Side-chain changes in a nanobody against a PilZ domain protein

The starting design is a 126-residue nanobody modelled against a PilZ domain-containing protein from Sphingomonas. All structures and outcomes here come from computation, not from experiment.

Target sequence: MDTHSFGSDRATGGDDDHRHQQRVPIVMRARLRDRHSNKYDVRLLDLSVTGFRAEAHYSLDAGQIVWLAIPGMQGLEATIAWRHGLEIGCSFRQPLYPPVLEHIVKTLGH

Starting design: EVQLLESGGGEVQPGGSLRLSCAASGFTISKAEMSWYRQAPGKQREWVSTIFVDGGTVYAESVKGRFTISRDNAKNTLYLQMSSLRAEDTAVYYCAALYDPDYTDDEDGGPGTFYWGQGTLVTVKP

In silico complex, binder last:
């Protein structure tokens, strides 16, 4: 993808606004995929407009690109920013708009 | 070949209405996450609305209650019904698709490819 396109890869603002980093606690099962379509069942711990934390029992390390699967949506691209024990912190490629986050939380809460 | 073609832009007075269309070809829009974006002169592109694969919709706060995103799967066409238009709605409006040909709705979200239309101009007169 040409980086000069008008697009973010999702309904995101493309701005890094730290005010939107409020985390919503969500403890539920979720799935990550890598670029080779390998699937990783994880426990999602929280979610914000900038990223999420998950418990992962796999060799997933900082720097890897993954996609968070949300039912009824295309995958959300993220990079693993850090790993501490079984816990990984992931940053979305671009921040989500708050209404998109609200939709995701509602979808995952049911 | 994936193509998105917007139409329906034009001039309108404040408080008026317009319906934008985005004809899609090369994929089935019901299997894509479809969005509208806009860009006013001298401003960065702004997200307007998204309709997800499951039909759920979300809107930017600035347009909520005034704009409605919808799709007609039989015509493979995305719409944006705009009402109560204001001067700040003046922009080029872009249709966008996030599409993964291997997508399934069984919680298997994969990478998609972004596709953009060429845009249609909406001018709300002062």

Numbering runs sequentially along each chain and follows no antibody scheme. The binder's three variable loops, CDR1 to CDR3, converge on the target loop from Pro71 to Gly75, making several hydrogen bonds to its backbone. The binder's Trp47, Phe52 and Val58 cover a neighbouring, partly helical patch formed by target Tyr97, Pro99 and His103. CDR3 also reaches the target's strands, while framework residues meet its N-terminal segment. Each round is compared with the current lead, initially the starting design, and only improvements are carried forward.

Round 1. Glu33Val, in CDR1, is expected to hurt binding. The glutamate forms a salt bridge with target Arg10 and a hydrogen bond to the backbone of target Gln74. Valine's short, nonpolar side chain can make neither, which may be why the variant cannot be placed reliably on the target.

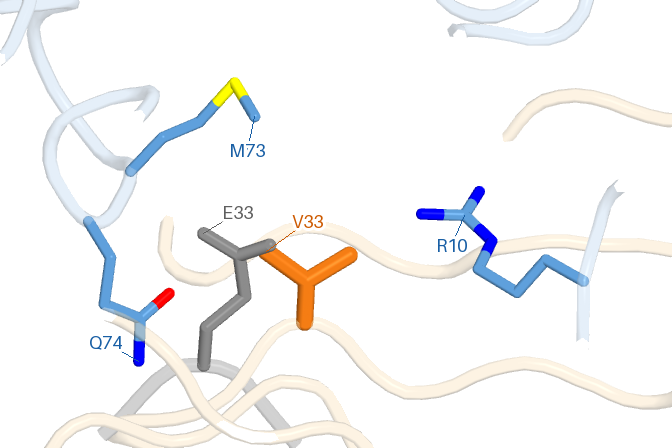
Glu33Val, with the old side chain in gray, the new one in orange, and target Arg10, Met73 and Gln74 in blue. Dashes in these pictures mark polar contacts in a single prediction; some don't hold up in repeat predictions, and the text doesn't count them.

Round 2. Ala32Arg, also in CDR1, gives a poorer predicted binder. Alanine only grazes target Gln74, and with arginine the model finds no dependable arrangement. A long, charged side chain may not fit where a methyl group sits.

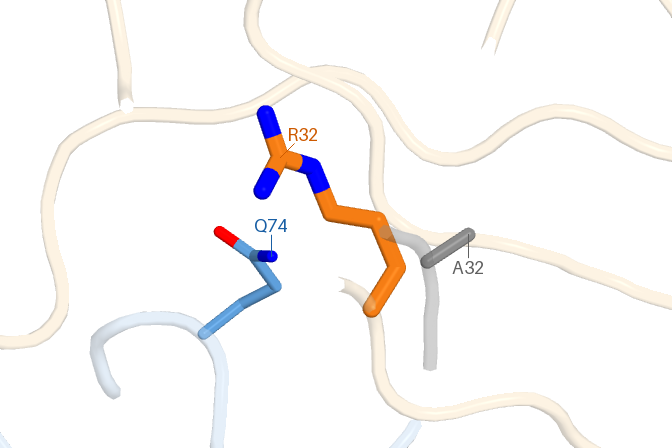
Ala32Arg beside target Gln74.

Round 3. Glu107Leu, in CDR3, leaves predicted binding unchanged. Glutamate rests against target Pro71, whereas leucine, in a shifted pose, just brushes target Arg31, Ala69 and Pro71. The added hydrophobic surface apparently finds nowhere to be buried.

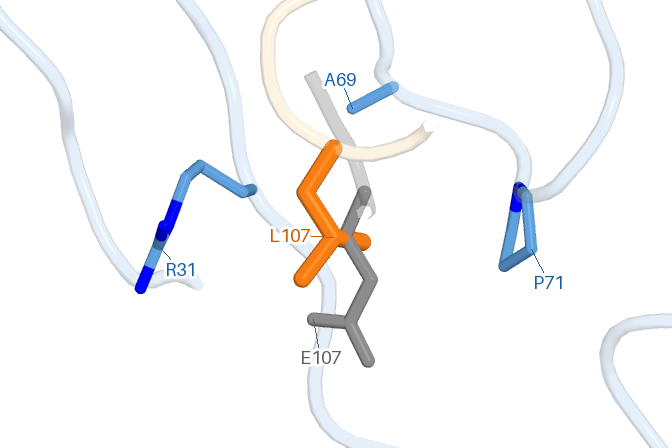
Glu107Leu with target Arg31, Ala69 and Pro71.

Round 4. With Val58Phe, in CDR2, predicted binding is reduced. Valine fits against Pro99 and His103 on the target helix, while the phenylalanine variant has no trustworthy pose. The aromatic ring is probably too bulky for this site.

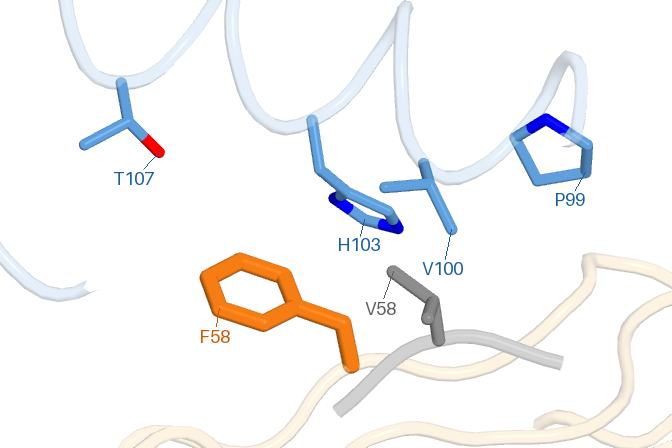
Val58Phe near target Pro99, Val100, His103 and Thr107.

Round 5. Val53Ile, in CDR2, is expected to help, and the variant becomes the current lead. The backbone hydrogen bond with target Gly72 persists, and isoleucine adds packing against target Gly72, Met73 and Gln74. One extra carbon seems to fill space along the loop without disturbing the backbone pairing.

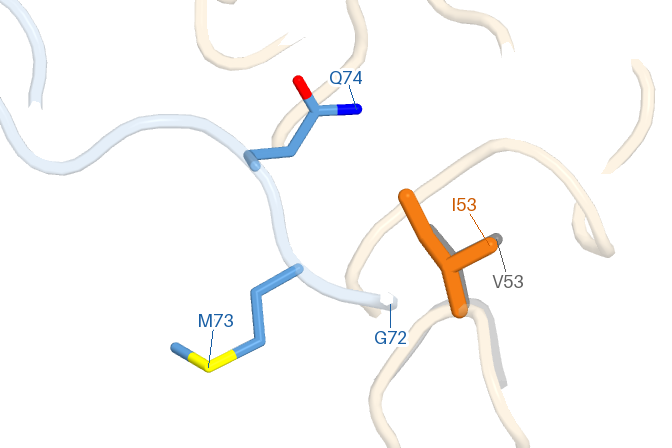
Val53Ile with target Gly72, Met73 and Gln74.

Round 6. Gly56Tyr in CDR2 and Glu107Met in CDR3 together make no appreciable difference to predicted binding. Both positions go from marginal contact to packing, tyrosine on target His103 and methionine on target Pro71. However, the pose shifts: binder Ile53 comes away from target Gly72 and Met73, and binder Leu98 loses a backbone hydrogen bond to target Gln74. Gains and losses may cancel.

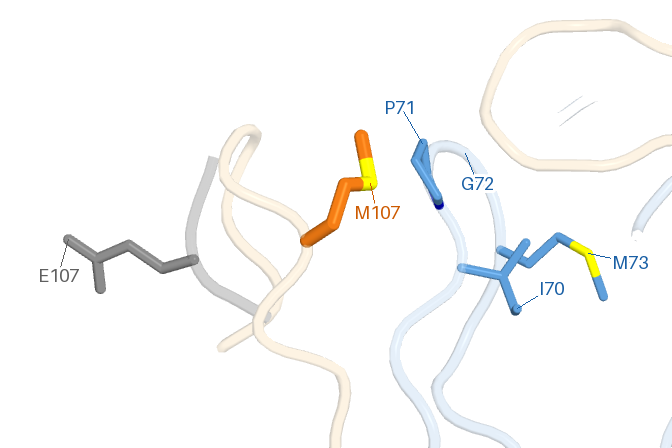
Glu107Met by target Ile70 to Met73, with the old binder laid onto the new pose.

Round 7. Gly109Ser, in CDR3, reduces predicted binding. Glycine makes only light contacts, whereas serine hydrogen-bonds to the backbone of target Met73 and Gly75 and lies against Gln74. Binder Asp108 gains contacts too, so the contacts do not explain the result. Possibly the loop needs glycine's conformational freedom.

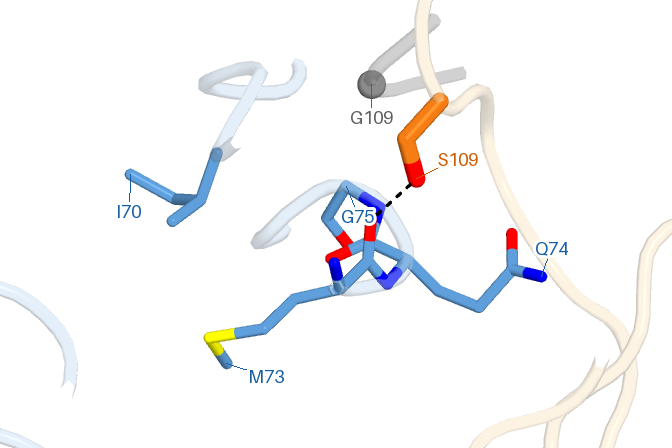
Gly109Ser by target Ile70, Met73, Gln74 and Gly75, with the old binder laid onto the new pose.

Round 8. Glu33Thr yields a far poorer predicted binder. In the current lead, this CDR1 glutamate hydrogen-bonds to the backbone of target Gln74; with threonine, no convincing complex emerges. Threonine is polar but, like valine, short and branched, which suggests that reach or shape matters here.

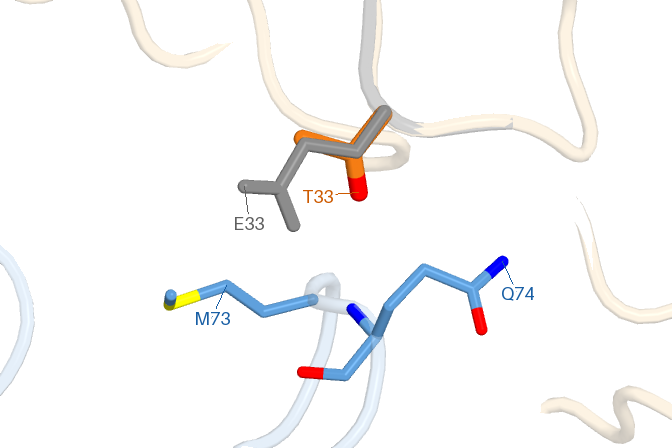
Glu33Thr by target Met73 and Gln74, with the variant laid onto the earlier pose.

Round 9. Asp54Leu, in CDR2, greatly improves predicted binding and joins Val53Ile in the current lead. Leucine keeps aspartate's packing against target Gly72, though not its backbone hydrogen bond. Elsewhere, binder Asp108 gains packing on target Lys39, and binder Leu98 loses its bond to target Gln74. These contacts hardly account for so large an effect, but one possibility is that leucine avoids the cost of stripping water from a charge beside an uncharged loop.

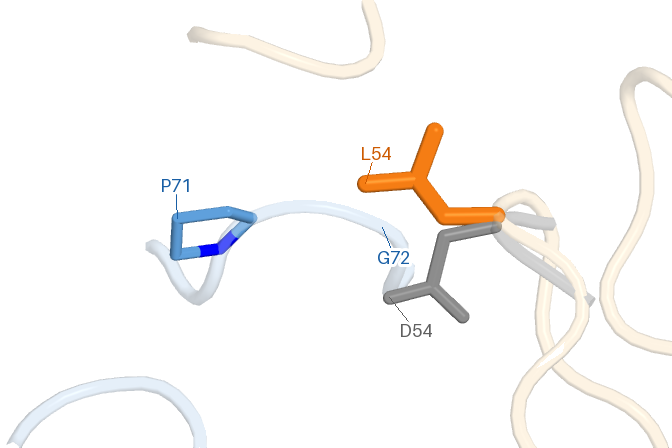
Asp54Leu by target Pro71 and Gly72, with the old binder laid onto the new pose.

Round 10. After Ile53Thr in CDR2 and Pro111Ile in CDR3, predicted binding is about the same. Threonine retains the contacts with target Gly72 and adds a hydrogen bond to its backbone, but gives up packing on target Met73. Isoleucine keeps proline's contact with target Trp67 and extends to Arg33, while binder Asp105 gains a salt bridge with target Lys39. The effects of the two changes cannot be separated.

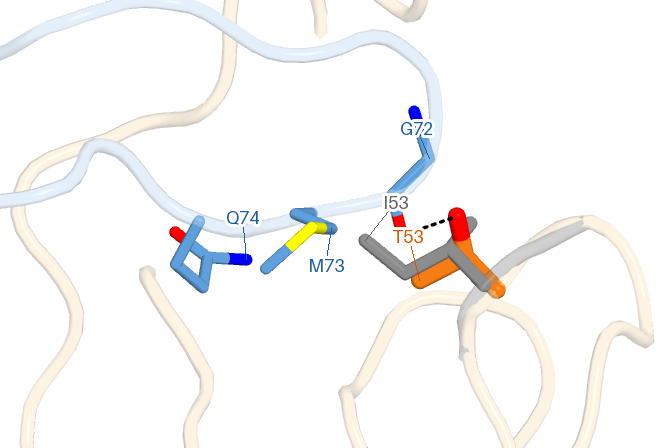
Ile53Thr with target Gly72, Met73 and Gln74.

Round 11. Gly112Ala, in CDR3, is expected neither to help nor to hurt. Glycine has no consistent contact, but alanine meets target Gln74, and in the shifted pose the backbones of binder Lys31 and Leu98 bond to that residue too. Loss of the backbone pairing between binder Gly110 and target Gly75 may offset these gains.

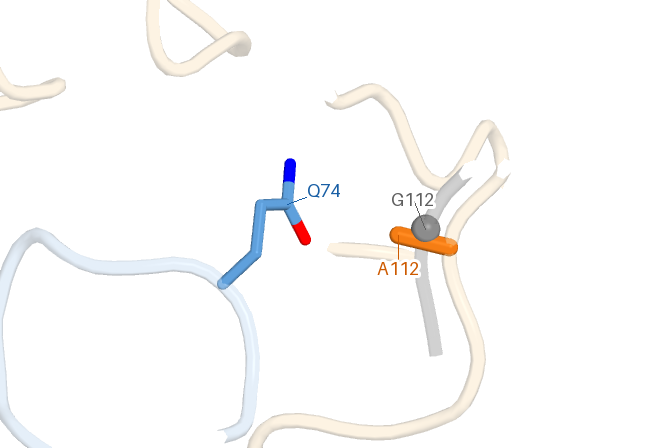
Gly112Ala beside target Gln74.

Round 12. Tyr103Trp and Pro111Trp, both in CDR3, sharply reduce predicted binding. Position 103 goes from skimming target Arg33 and Ser37 to lying on Gln74, and position 111 adds target Arg35 to its contact with Trp67. Binder Glu107 also gains a salt bridge with target Arg31. None of this explains the decline, although one or both large rings may strain the loop.

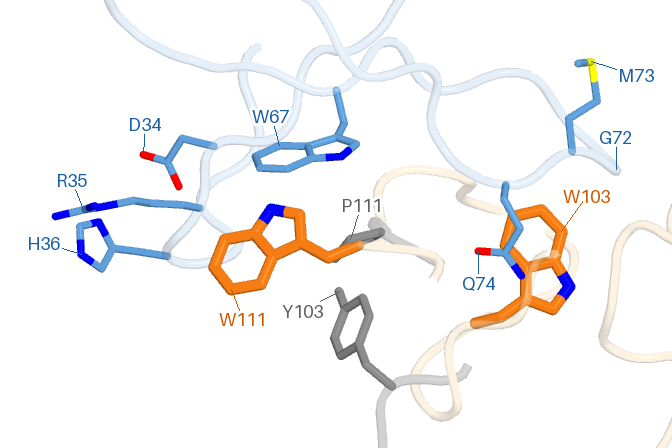
Tyr103Trp and Pro111Trp among target residues including Arg35, Trp67 and Gln74.

Round 13. Glu33Gln in CDR1 and Ile53Leu in CDR2 give an equally good predicted binder. Although the pose shifts, glutamine preserves the hydrogen bond to the backbone of target Gln74 and also touches target Phe6, while leucine reproduces isoleucine's contacts. Set beside valine and threonine, this suggests that position 33 needs length and a polar tip more than charge.

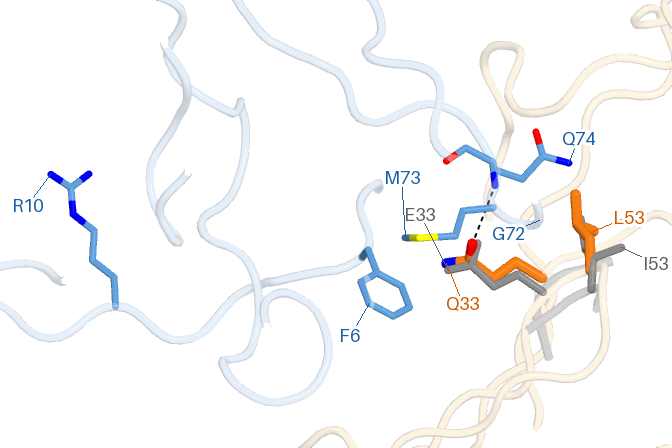
Glu33Gln and Ile53Leu with target Phe6, Arg10, Gly72, Met73 and Gln74.

Round 14. Val58Leu, in CDR2, is expected to hurt severely. Valine's seat on target Pro99 and His103 gives way to a complex that cannot be modelled with confidence. Since phenylalanine also fares poorly, the helix probably leaves little room for anything larger than valine.

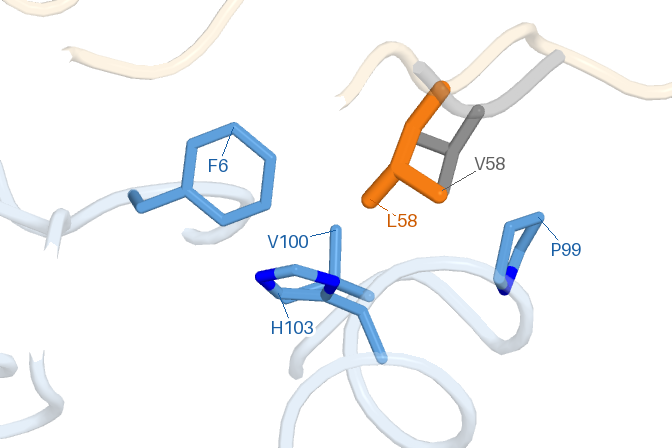
Val58Leu near target Phe6, Pro99, Val100 and His103.

Round 15. Asp106Asn, in CDR3, leaves predicted binding essentially unchanged. Aspartate has no stable partner, and the neutral amide settles against target Pro71. The pose moves, however, and binder Asp108 loses its salt bridge with target Arg31, perhaps an even exchange.

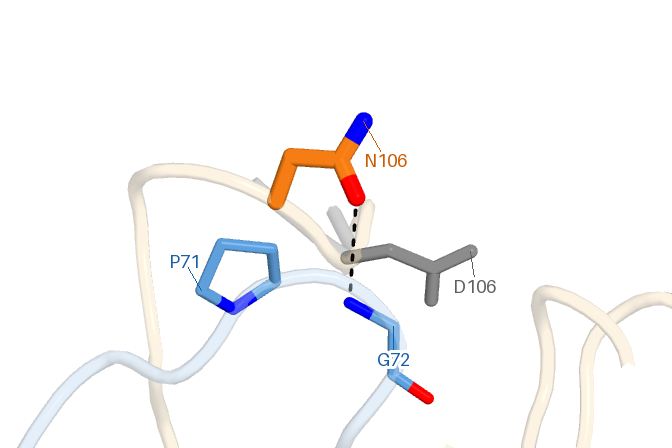
Asp106Asn by target Pro71 and Gly72, with the old binder laid onto the new pose.

Round 16. With Asp105Tyr, in CDR3, predicted binding holds steady. Aspartate scarcely reaches target Lys39, whereas tyrosine lies on target Pro71 and Gly72, and binder Tyr103 gains a hydrogen bond to the backbone of that glycine. Aromatic rings often pair well with proline, so the contacts leave the lack of benefit unexplained.

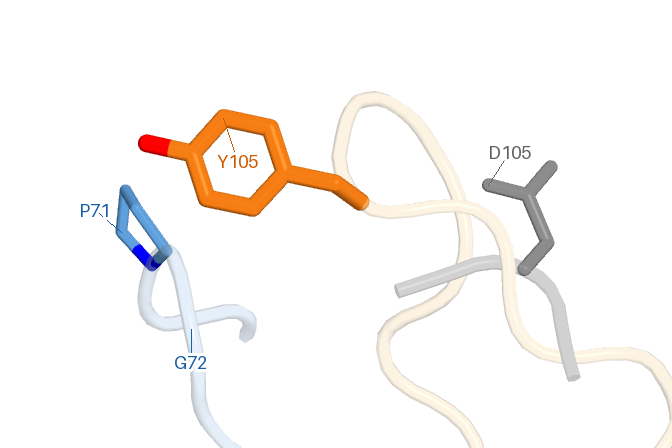
Asp105Tyr by target Pro71 and Gly72, with the old binder laid onto the new pose.

Round 17. Asp108Ser, in CDR3, is neutral for predicted binding. Salt bridges with target Arg31 and Lys39 give way to faint contacts with target Arg33, Ala69 and Ile70. The pose shifts, and binder Gly110 loses its backbone bond with target Gly75. The bridges may contribute little overall, as is common for ion pairs exposed to water.

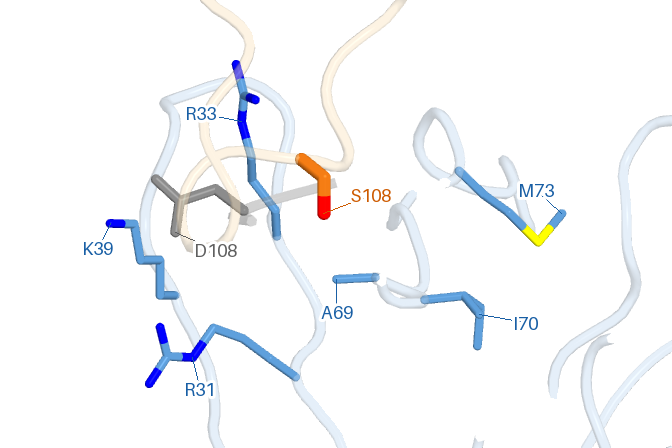
Asp108Ser among target residues including Arg31, Arg33, Lys39, Ala69 and Ile70.

Round 18. Glu107Gly and Phe114Gln, both in CDR3, give a better predicted binder, and both pass into the current lead. Position 107 stays in glancing contact around target Ala69, and position 114 loses its slight contact with target Phe6 and Gly7. Binder Tyr103 gains a hydrogen bond to the backbone of target Gly72, so the benefit may come indirectly, through the way CDR3 settles. Neither change can be credited alone.

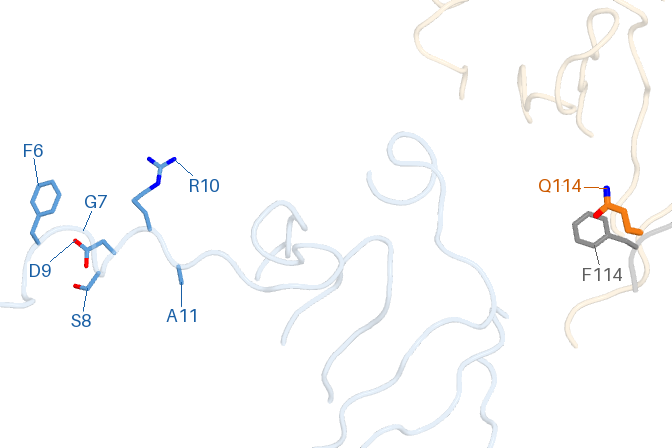
Phe114Gln beside the target segment from Phe6 to Ala11.

Round 19. Leu54Pro in CDR2 and Asp106Ser in CDR3 are together expected to hurt. Leucine covers target Pro71 and Gly72, but proline reaches only Gly72. Serine loses aspartate's light contacts with target Arg31 and Ala69, and binder Glu33 comes away from target Met73. Thinner packing along the target loop is a plausible cause, though either change could be responsible.

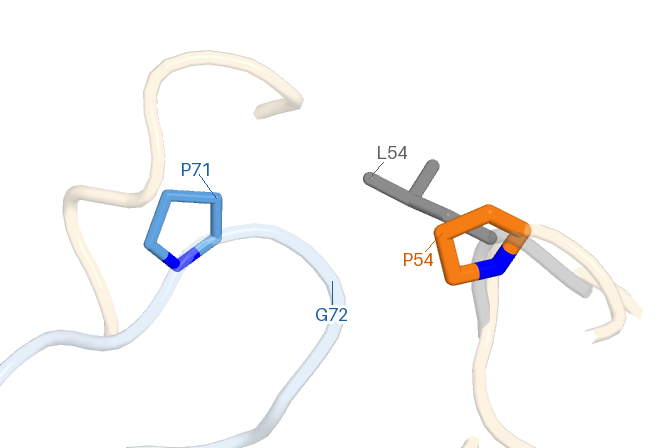
Leu54Pro with target Pro71 and Gly72.

The best design of the series is that of round 18, which carries Val53Ile, Asp54Leu, Glu107Gly and Phe114Gln. It is a far better predicted binder than the start, and its interface is modelled with confidence.

Final design: EVQLLESGGGEVQPGGSLRLSCAASGFTISKAEMSWYRQAPGKQREWVSTIFILGGTVYAESVKGRFTISRDNAKNTLYLQMSSLRAEDTAVYYCAALYDPDYTDDGDGGPGTQYWGQGTLVTVKP

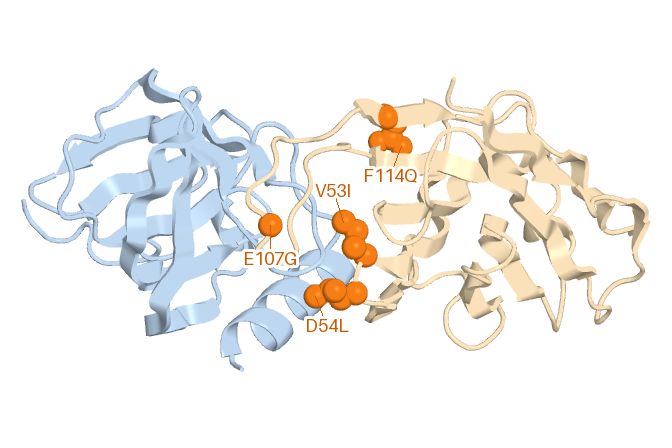
The final complex, with the target in pale blue, the binder in pale orange and the side chains that differ from the start as orange spheres.

The predictions favor a binder that fits closely along the target loop from Pro71 to Gly75. In CDR2 they prefer isoleucine over valine at 53 and leucine over aspartate at 54; leucine and threonine at 53 are tolerated within paired changes. Binder position 33 appears to need a long, polar side chain that reaches the backbone of target Gln74, as glutamate and glutamine do. Binder Leu98, Tyr103 and Gly110 add further hydrogen bonds to the same loop.

At the target's helical patch, the modelled interface rests on binder Trp47 and Phe52, neither varied here, and on a compact valine at 58. Along the strands, binder Pro111 lies on target Trp67, while the salt bridges of binder Asp108 appear dispensable. The predictions also favor Gly107 with Gln114 in the binder, but show no clear reward for extra packing from positions 105 to 107. They argue against short, branched residues at 33, larger ones at 58, arginine at 32, serine at 109, paired tryptophans at 103 and 111, and proline at 54 combined with serine at 106. Added contacts alone are a poor guide to predicted binding on this target, especially when they displace existing ones at its central loop.